Biochemist: This site on a bacterial DUF6922 domain-containing protein mixes exposed aromatic and aliphatic side chains with charges, hydroxyls and backbone groups. How does a binder cover the greasy surface while satisfying the polar groups it takes from water?

The target sequence is: MEFNKNLFWDVQVETLDLEKHARFIIERVVSRGNRQDWQLLKRVYGKERIRDEAVRIRSLDKKTVSFLSVYLGLEKAEFRCCS

The starting 69-residue minibinder is: NDQIEEFLEDLLVDLYFLYRYLEREYLKAEKEGKKKEAKKIKKIIKILDRMMDKIESIIKKIRKERKQN

This is the structural model for those sequences.
Amino acid sequence: MEFNKNLFWDVQVETLDLEKHARFIIERVVSRGNRQDWQLLKRVYGKERIRDEAVRIRSLDKKTVSFLSVYLGLEKAEFRCCS
Amino acid sequence: NDQIEEFLEDLLVDLYFLYRYLEREYLKAEKEGKKKEAKKIKKIIKILDRMMDKIESIIKKIRKERKQN
Repeated sequence: MEFNKNLFWDVQVETLDLEKHARFIIERVVSRGNRQDWQLLKRVYGKERIRDEAVRIRSLDKKTVSFLSVYLGLEKAEFRCCS
Repeated sequence: NDQIEEFLEDLLVDLYFLYRYLEREYLKAEKEGKKKEAKKIKKIIKILDRMMDKIESIIKKIRKERKQN
């Protein structure tokens, strides 16, 4: 896994499972990552999986929700963080 | 039309992550007392915010027109 280590300062990176921790990884990349992390995220998960997990994230700020809603083709109301 | 939408989506991604990078740089400059630097960064952030709003609006228009046709 080649995600930026700085995204996961609070856990042991070796313990992250791409499938089990997908929502956590997606949240960290979109909130704190860079363009390269995002490109890797798309490659690992794909747009459909990112959409499914993103709506279930409990806490996202307004700018992140605005970006994700437009990029993923969703309404802001579909996000758990905003309902 | 689909190629234009994809190009705009990629551009939106680039602008979003640049915005987030500058946001962190702005906070760092404020904490270090670098008021002139922070002010300069904030001006760029405001420009990026407006650019992202316009691109988001264009993407939504393209999608709406596609549904109507």

Structural biologist: It approaches with two helices. The structures and outcomes here all come from computation, not measurement. Each trial mutates the reference, meaning the best binder so far, and is compared with it.

Biochemist: Trial 1 makes Y16R, R20K and R63I. On the target, binder Y16 touches K63 and F67 and hydrogen-bonds to T64 and the V30 backbone. Binder R20 pairs with target D61, and binder R63 bonds to the target's V70 backbone. What happens?

Structural biologist: The set is predicted to destabilize the complex. R16 keeps both hydrogen bonds and K20 the salt bridge, but I63 loses the backbone bond. That loss or the missing tyrosine ring could be responsible.

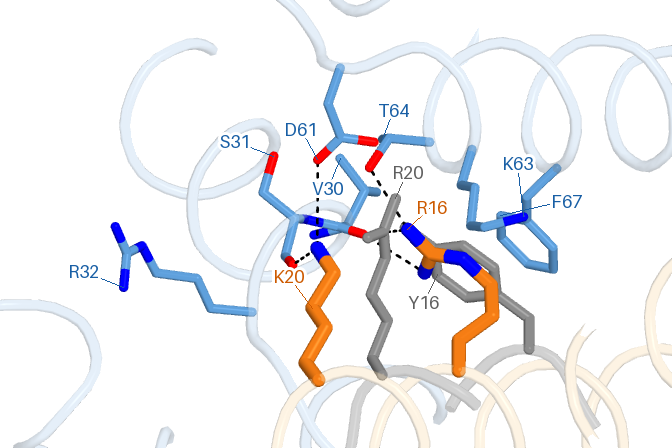
Y16R and R20K near target V30, D61, T64 and F67, with old side chains gray, new ones orange and target residues blue. Only one of the repeated predictions is pictured each time, with dashes for its possible hydrogen bonds; the description keeps to bonds found in a majority of the models.

Biochemist: Trial 2 combines Y16Q, F17Y and Y19D. F17 lies against target G33, N34, R35 and W38, and Y19 against target K63. The result?

Structural biologist: Strong destabilization is predicted. Q16 loses both hydrogen bonds. Y17 bonds to the target's V29 backbone but leaves R35 and W38, while D19 pairs with target K63. The new polar contacts apparently cannot replace what the original rings provide.

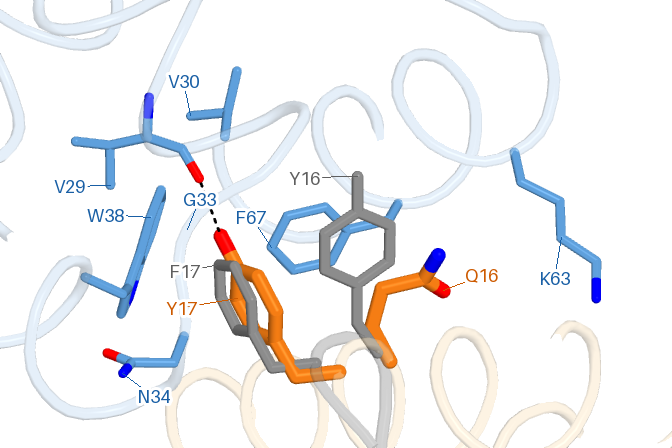
F17Y and Y16Q beside target V29, V30, W38 and F67.

Biochemist: Trial 3, D14N and R20Q, neutralizes the partners of target R35 and D61. What follows?

Structural biologist: Predicted stability is about unchanged, and the reference stays. N14 hydrogen-bonds to target R35, while Q20 only grazes the surface. Neither salt bridge seems essential.

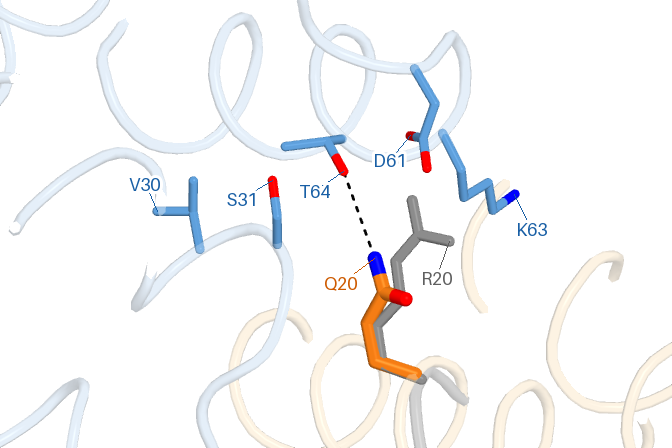
R20Q near target S31, D61 and T64.

Biochemist: What about trial 4, Y16K and K60E? Y16 spans target V30, K63, T64 and F67, whereas K60 scarcely reaches target V70.

Structural biologist: This pair is predicted to destabilize the complex greatly. K16 keeps the backbone bond but loses the bond to target T64 and the contact with K63. E60 remains peripheral, so losing tyrosine is the likelier cause.

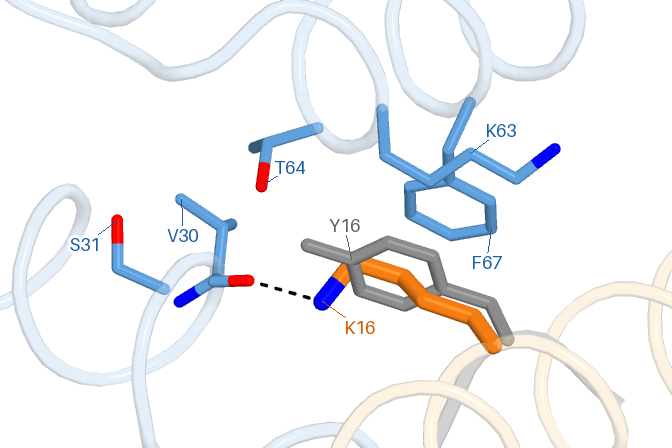
Y16K among target V30, K63, T64 and F67.

Biochemist: Trial 5 makes R20H and E56I. R20 pairs with target D61, while E56 hydrogen-bonds to target S66 and rests on V70. How does it fare?

Structural biologist: The predicted complex is much less stable. H20 makes little contact, and I56 keeps only target V70. Since similar losses at position 20 are tolerated in trial 3, I suspect the removal of glutamate's hydrogen bond.

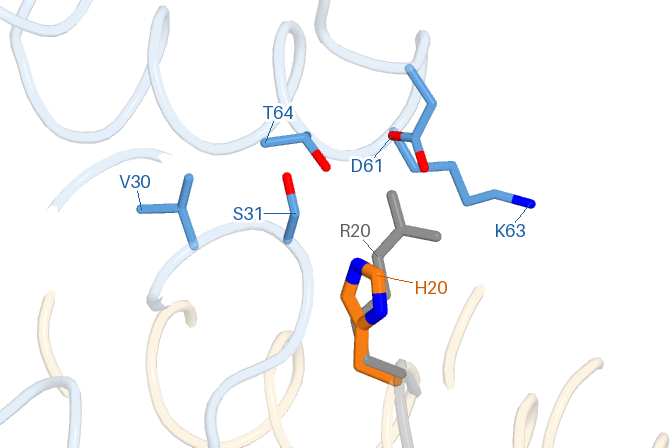
R20H near target S31, D61 and T64.

Biochemist: In trial 6, V13M alters a residue nestled against target W38, F67 and Y71, and Y19D replaces the ring on target K63. Any effect?

Structural biologist: Predicted stability hardly moves, so neither is kept. M13 adds target R35, and binder D19 and E23 pair with target K63, which loses packing from binder R20 and M52. Gains and losses may cancel.

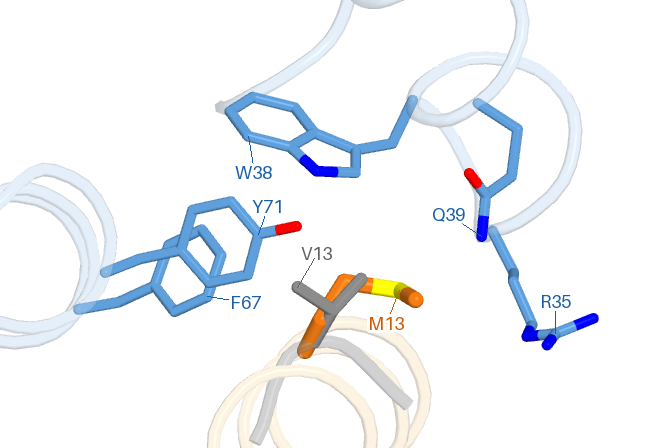
V13M against target R35, W38, F67 and Y71.

Biochemist: Trial 7 removes the hydroxyl serving target V30 and T64 through Y16F, and enlarges a neighbor of target K63 through M52W. What is predicted?

Structural biologist: Destabilization of the complex. F16 keeps its packing without the hydrogen bonds. W52 reaches target F67 and bonds to S66, while binder E56 loses its own bond there. Either disruption of polar contacts could matter.

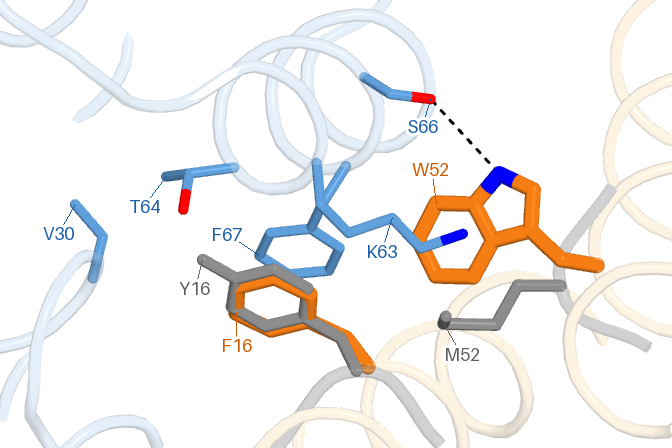
Y16F and M52W with target V30, T64, S66 and F67.

Biochemist: And trial 8, with V13M, Y19W and R63A? The old residues meet the target's aromatic cluster, K63 and V70 backbone, respectively.

Structural biologist: Together they are predicted to destabilize the complex. M13 and W19 keep the same partners, but A63 loses contact. Arginine's long reach to the backbone may be useful, though the added bulk elsewhere could also cost something.

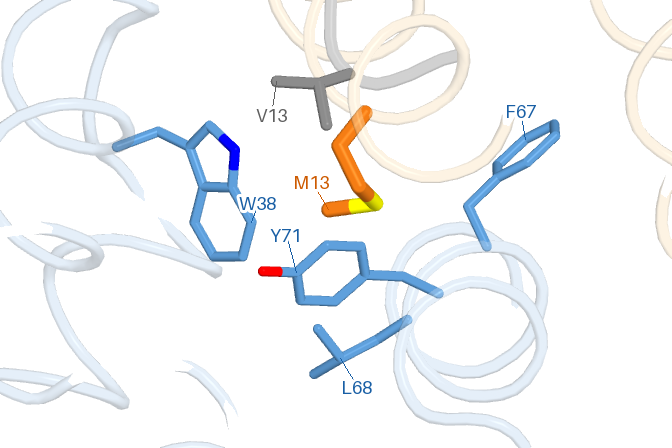
V13M beside target W38, F67 and Y71.

Biochemist: Trial 9 pairs D14T with M52V. D14 forms a salt bridge with target R35, and M52 leans on target K63. What happens?

Structural biologist: The pair is predicted to stabilize the complex, and both enter the reference. T14 hydrogen-bonds to target R35, and V52 still touches target K63. Binder F17 gains target F67, and binder R24 reaches target R32 and the G33 backbone. Smaller side chains may let the helices settle better, but neither mutation is tested alone.

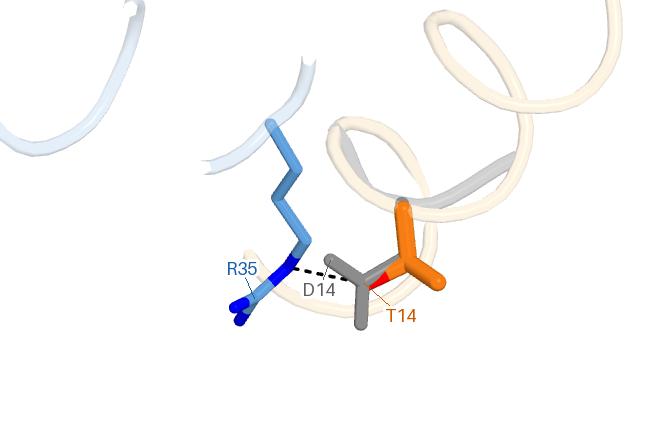
D14T next to target R35.

Biochemist: Trial 10 makes Y26H, K43R and E56M. Only E56 has steady contacts, now bonding to both target S66 and the F67 backbone. The outcome?

Structural biologist: A less stable complex is predicted. M56 lies against target S66 and V70 without either bond. H26 and R43 remain out of contact, which points toward the lost glutamate.

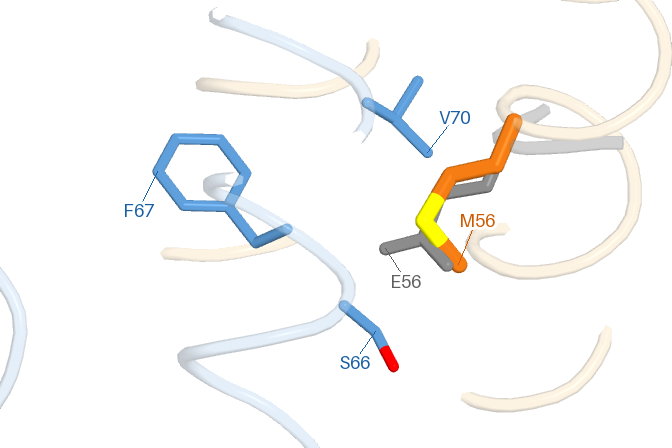
E56M with target S66, F67 and V70.

Biochemist: How about trial 11? V13M, V52W and E56V change residues facing the target's aromatic cluster, K63 and S66, respectively.

Structural biologist: They are predicted to destabilize the complex severely. M13 loses target Y71, W52 moves onto target S66 and F67, and V56 makes no hydrogen bonds. Binder F17 also leaves target V30 and F67, so disturbed packing may compound the polar loss.

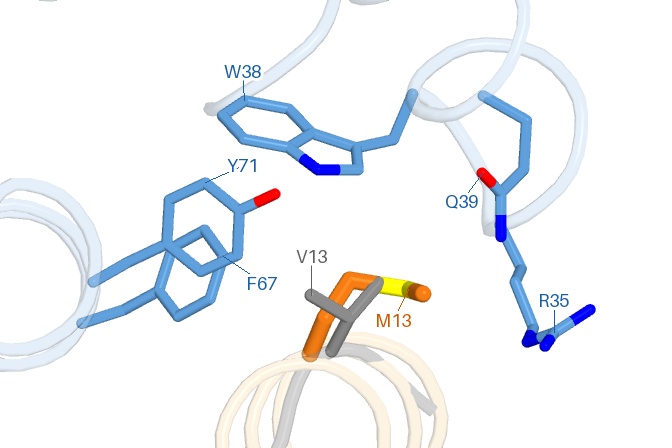
V13M near target R35, W38, F67 and Y71.

Biochemist: Trial 12 brings E9K, R20K and Y21Q. E9 pairs with target K47 and touches Y71, R20 pairs with target D61, and Y21 has no lasting partner. What follows?

Structural biologist: Stabilization of the complex is predicted, so all three join the reference. K20 keeps the salt bridge and touches target S31, while Q21 stays free. K9 still meets target Y71 but puts a positive charge near target K47, which should be unfavorable. The contacts do not explain this gain.

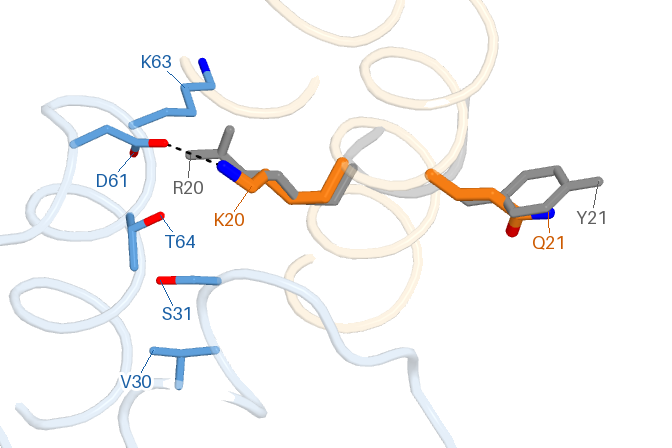
R20K and Y21Q with target S31, D61 and T64.

Biochemist: Trial 13 makes Y16L, Y19E and D49W. All three old residues contact target K63, D49 through a salt bridge and a backbone hydrogen bond. The result?

Structural biologist: The prediction is a large destabilization. L16 retains only target F67, E19 loses contact, and W49 merely rests on target K63. Hydrophobic contact seems a poor substitute for this polar network.

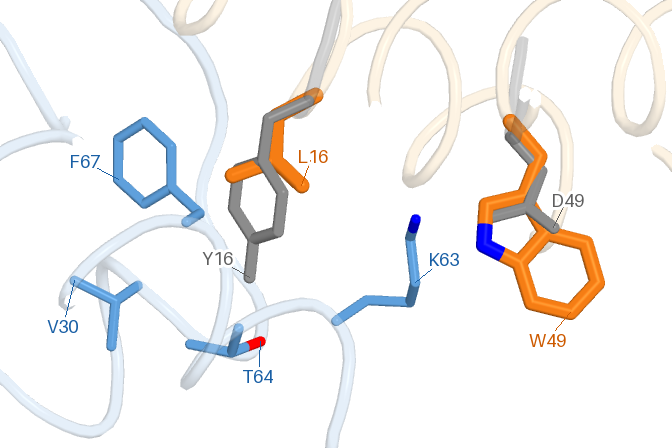
Y16L and D49W near target V30, K63, T64 and F67.

Biochemist: What of trial 14, K9Q and E56I? K9 sits by target K47 and Y71, and E56 bonds to target S66 and F67.

Structural biologist: These are predicted to destabilize the complex. Q9 removes the like charge but only brushes target Y71, and I56 packs without hydrogen bonding. Any relief from repulsion is apparently outweighed.

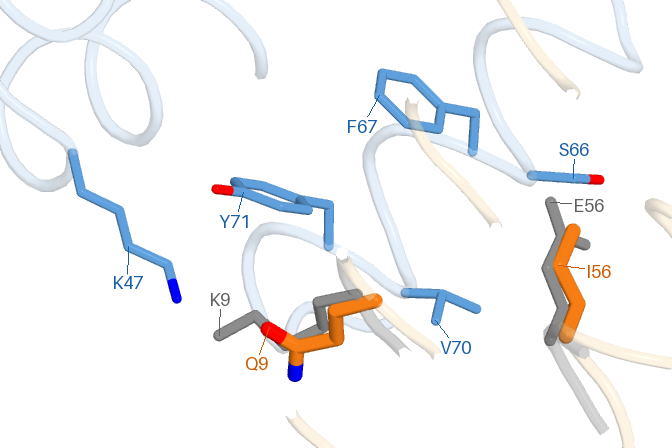
E56I and K9Q with target K47, S66, V70 and Y71.

Biochemist: Trial 15 combines Q3A and I41A, both outside the interface, with D49S at the salt bridge to target K63. What changes?

Structural biologist: The complex is predicted to be about as stable, and the reference stands. S49 still hydrogen-bonds to target K63, so a small polar residue may suffice there.

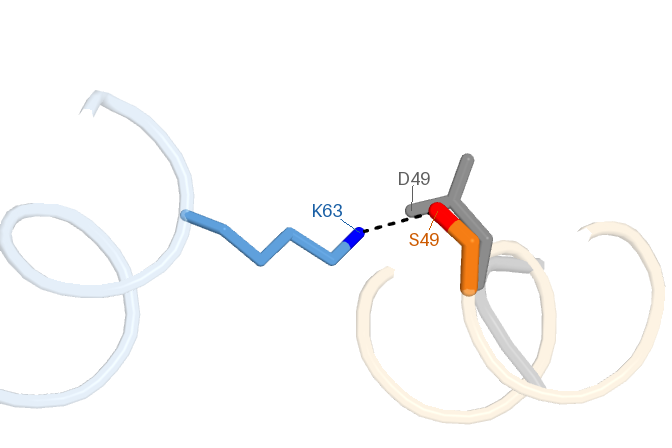
D49S beside target K63.

Biochemist: In trial 16, E56W and R63L replace residues bonding to target S66 and the backbone of F67 and V70. How does that fare?

Structural biologist: It is predicted to destabilize the complex sharply. W56 covers target K63, S66 and V70, and L63 hardly reaches the surface. Both positions lose their hydrogen bonds, which broader packing seemingly cannot repay.

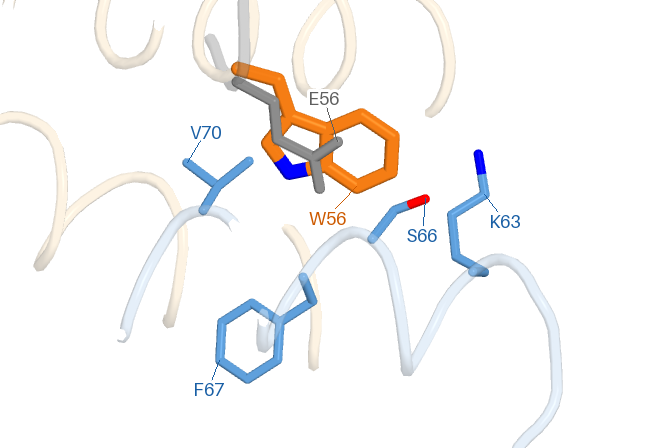
E56W against target K63, S66, F67 and V70.

Biochemist: Trial 17 makes V13M, F17I and D49W. V13 meets target R35 and the aromatics, F17 now also reaches target V30 and F67, and D49 pairs with target K63. The prediction?

Structural biologist: A heavily destabilized complex. I17 loses target V30, G33 and F67, M13 loses target R35, and W49 gives up the polar bonds. A branched side chain probably cannot fill the flat ring's place, though the blame may be shared.

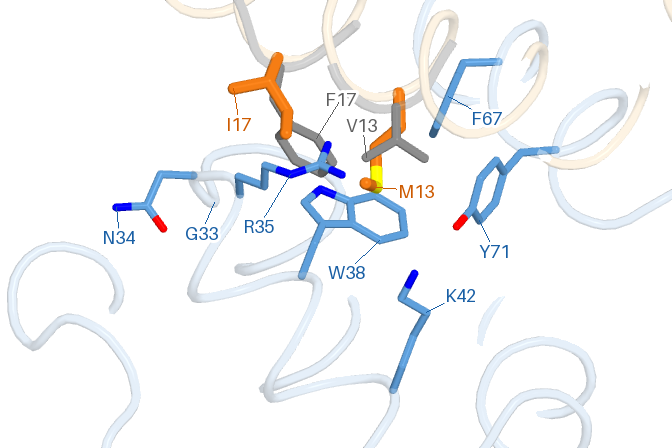
F17I and V13M among target G33, R35, W38 and F67.

Biochemist: Trial 18 uses F17Y, E56Y and I59Q. F17 sits by the target's G33 loop, E56 bonds to target S66 and F67, and I59 touches target V70. What happens?

Structural biologist: Considerable destabilization is predicted. Y17 again bonds to the target's V29 backbone, but leaves V30 and F67. Y56 keeps the backbone bond without the one to target S66, and Q59 still touches target V70. The added hydroxyl at 17 may shift the ring, although nothing isolates that effect.

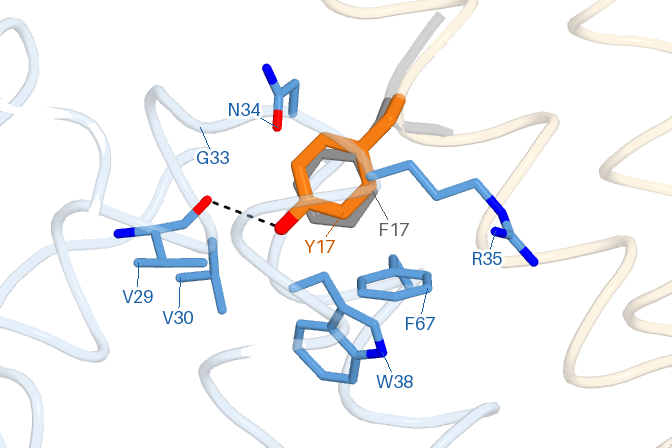
F17Y with target V29, V30, G33, W38 and F67.

Biochemist: And trial 19, Y26H and E32Q, where neither residue consistently touches the target?

Structural biologist: Predicted stability is essentially the same, so neither is kept. The new side chains also stay clear of the target, which probably explains it.

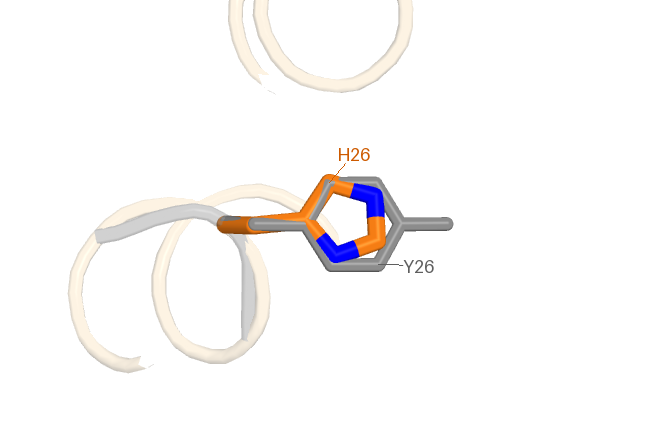
Y26H, with no target residue close enough to draw.

Biochemist: Which design comes out best overall?

Structural biologist: The reference from trial 12, carrying E9K, D14T, R20K, Y21Q and M52V. Together these are predicted to stabilize the complex greatly relative to the start, and the interface is modelled with confidence.

Its sequence is: NDQIEEFLKDLLVTLYFLYKQLEREYLKAEKEGKKKEAKKIKKIIKILDRMVDKIESIIKKIRKERKQN

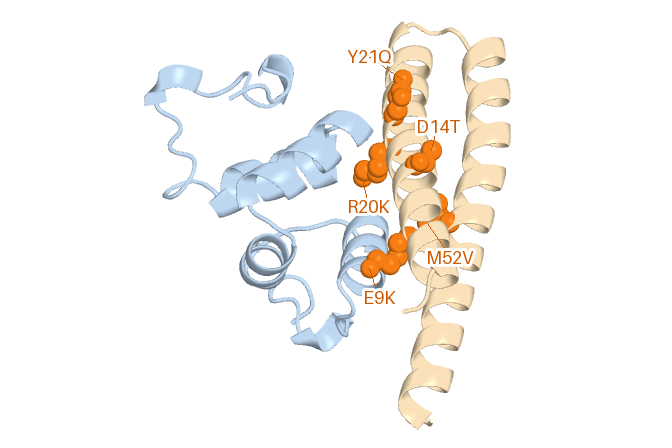
The final complex, with the target pale blue, the binder pale orange and side chains that differ from the start as orange spheres.

Biochemist: So what does this target want from a binder?

Structural biologist: The predictions favor a hydrophobic center edged with hydrogen bonds. On the binder's first helix, L12 and V13 cover target W38, F67, V70 and Y71, and F17 fits a plain aromatic ring beside the target's G33 loop. Binder Y16 supplies both a ring for packing and a hydroxyl for target V30 and T64.

On the second helix, they favor E56 for target S66 and the F67 backbone, R63 for the target's V70 backbone, and a small polar residue at 49 for target K63. Compact T14 and V52 are favored as a pair, and K9, K20 and Q21 as a group, while salt bridges from 14, 20 and 49 look negotiable.

They disfavor designs that replace Y16, F17 or R63, put hydrophobic or aromatic residues at 56, or add tryptophan at 49 or 52. Because every trial changes several residues, these preferences remain inferences from recurring patterns.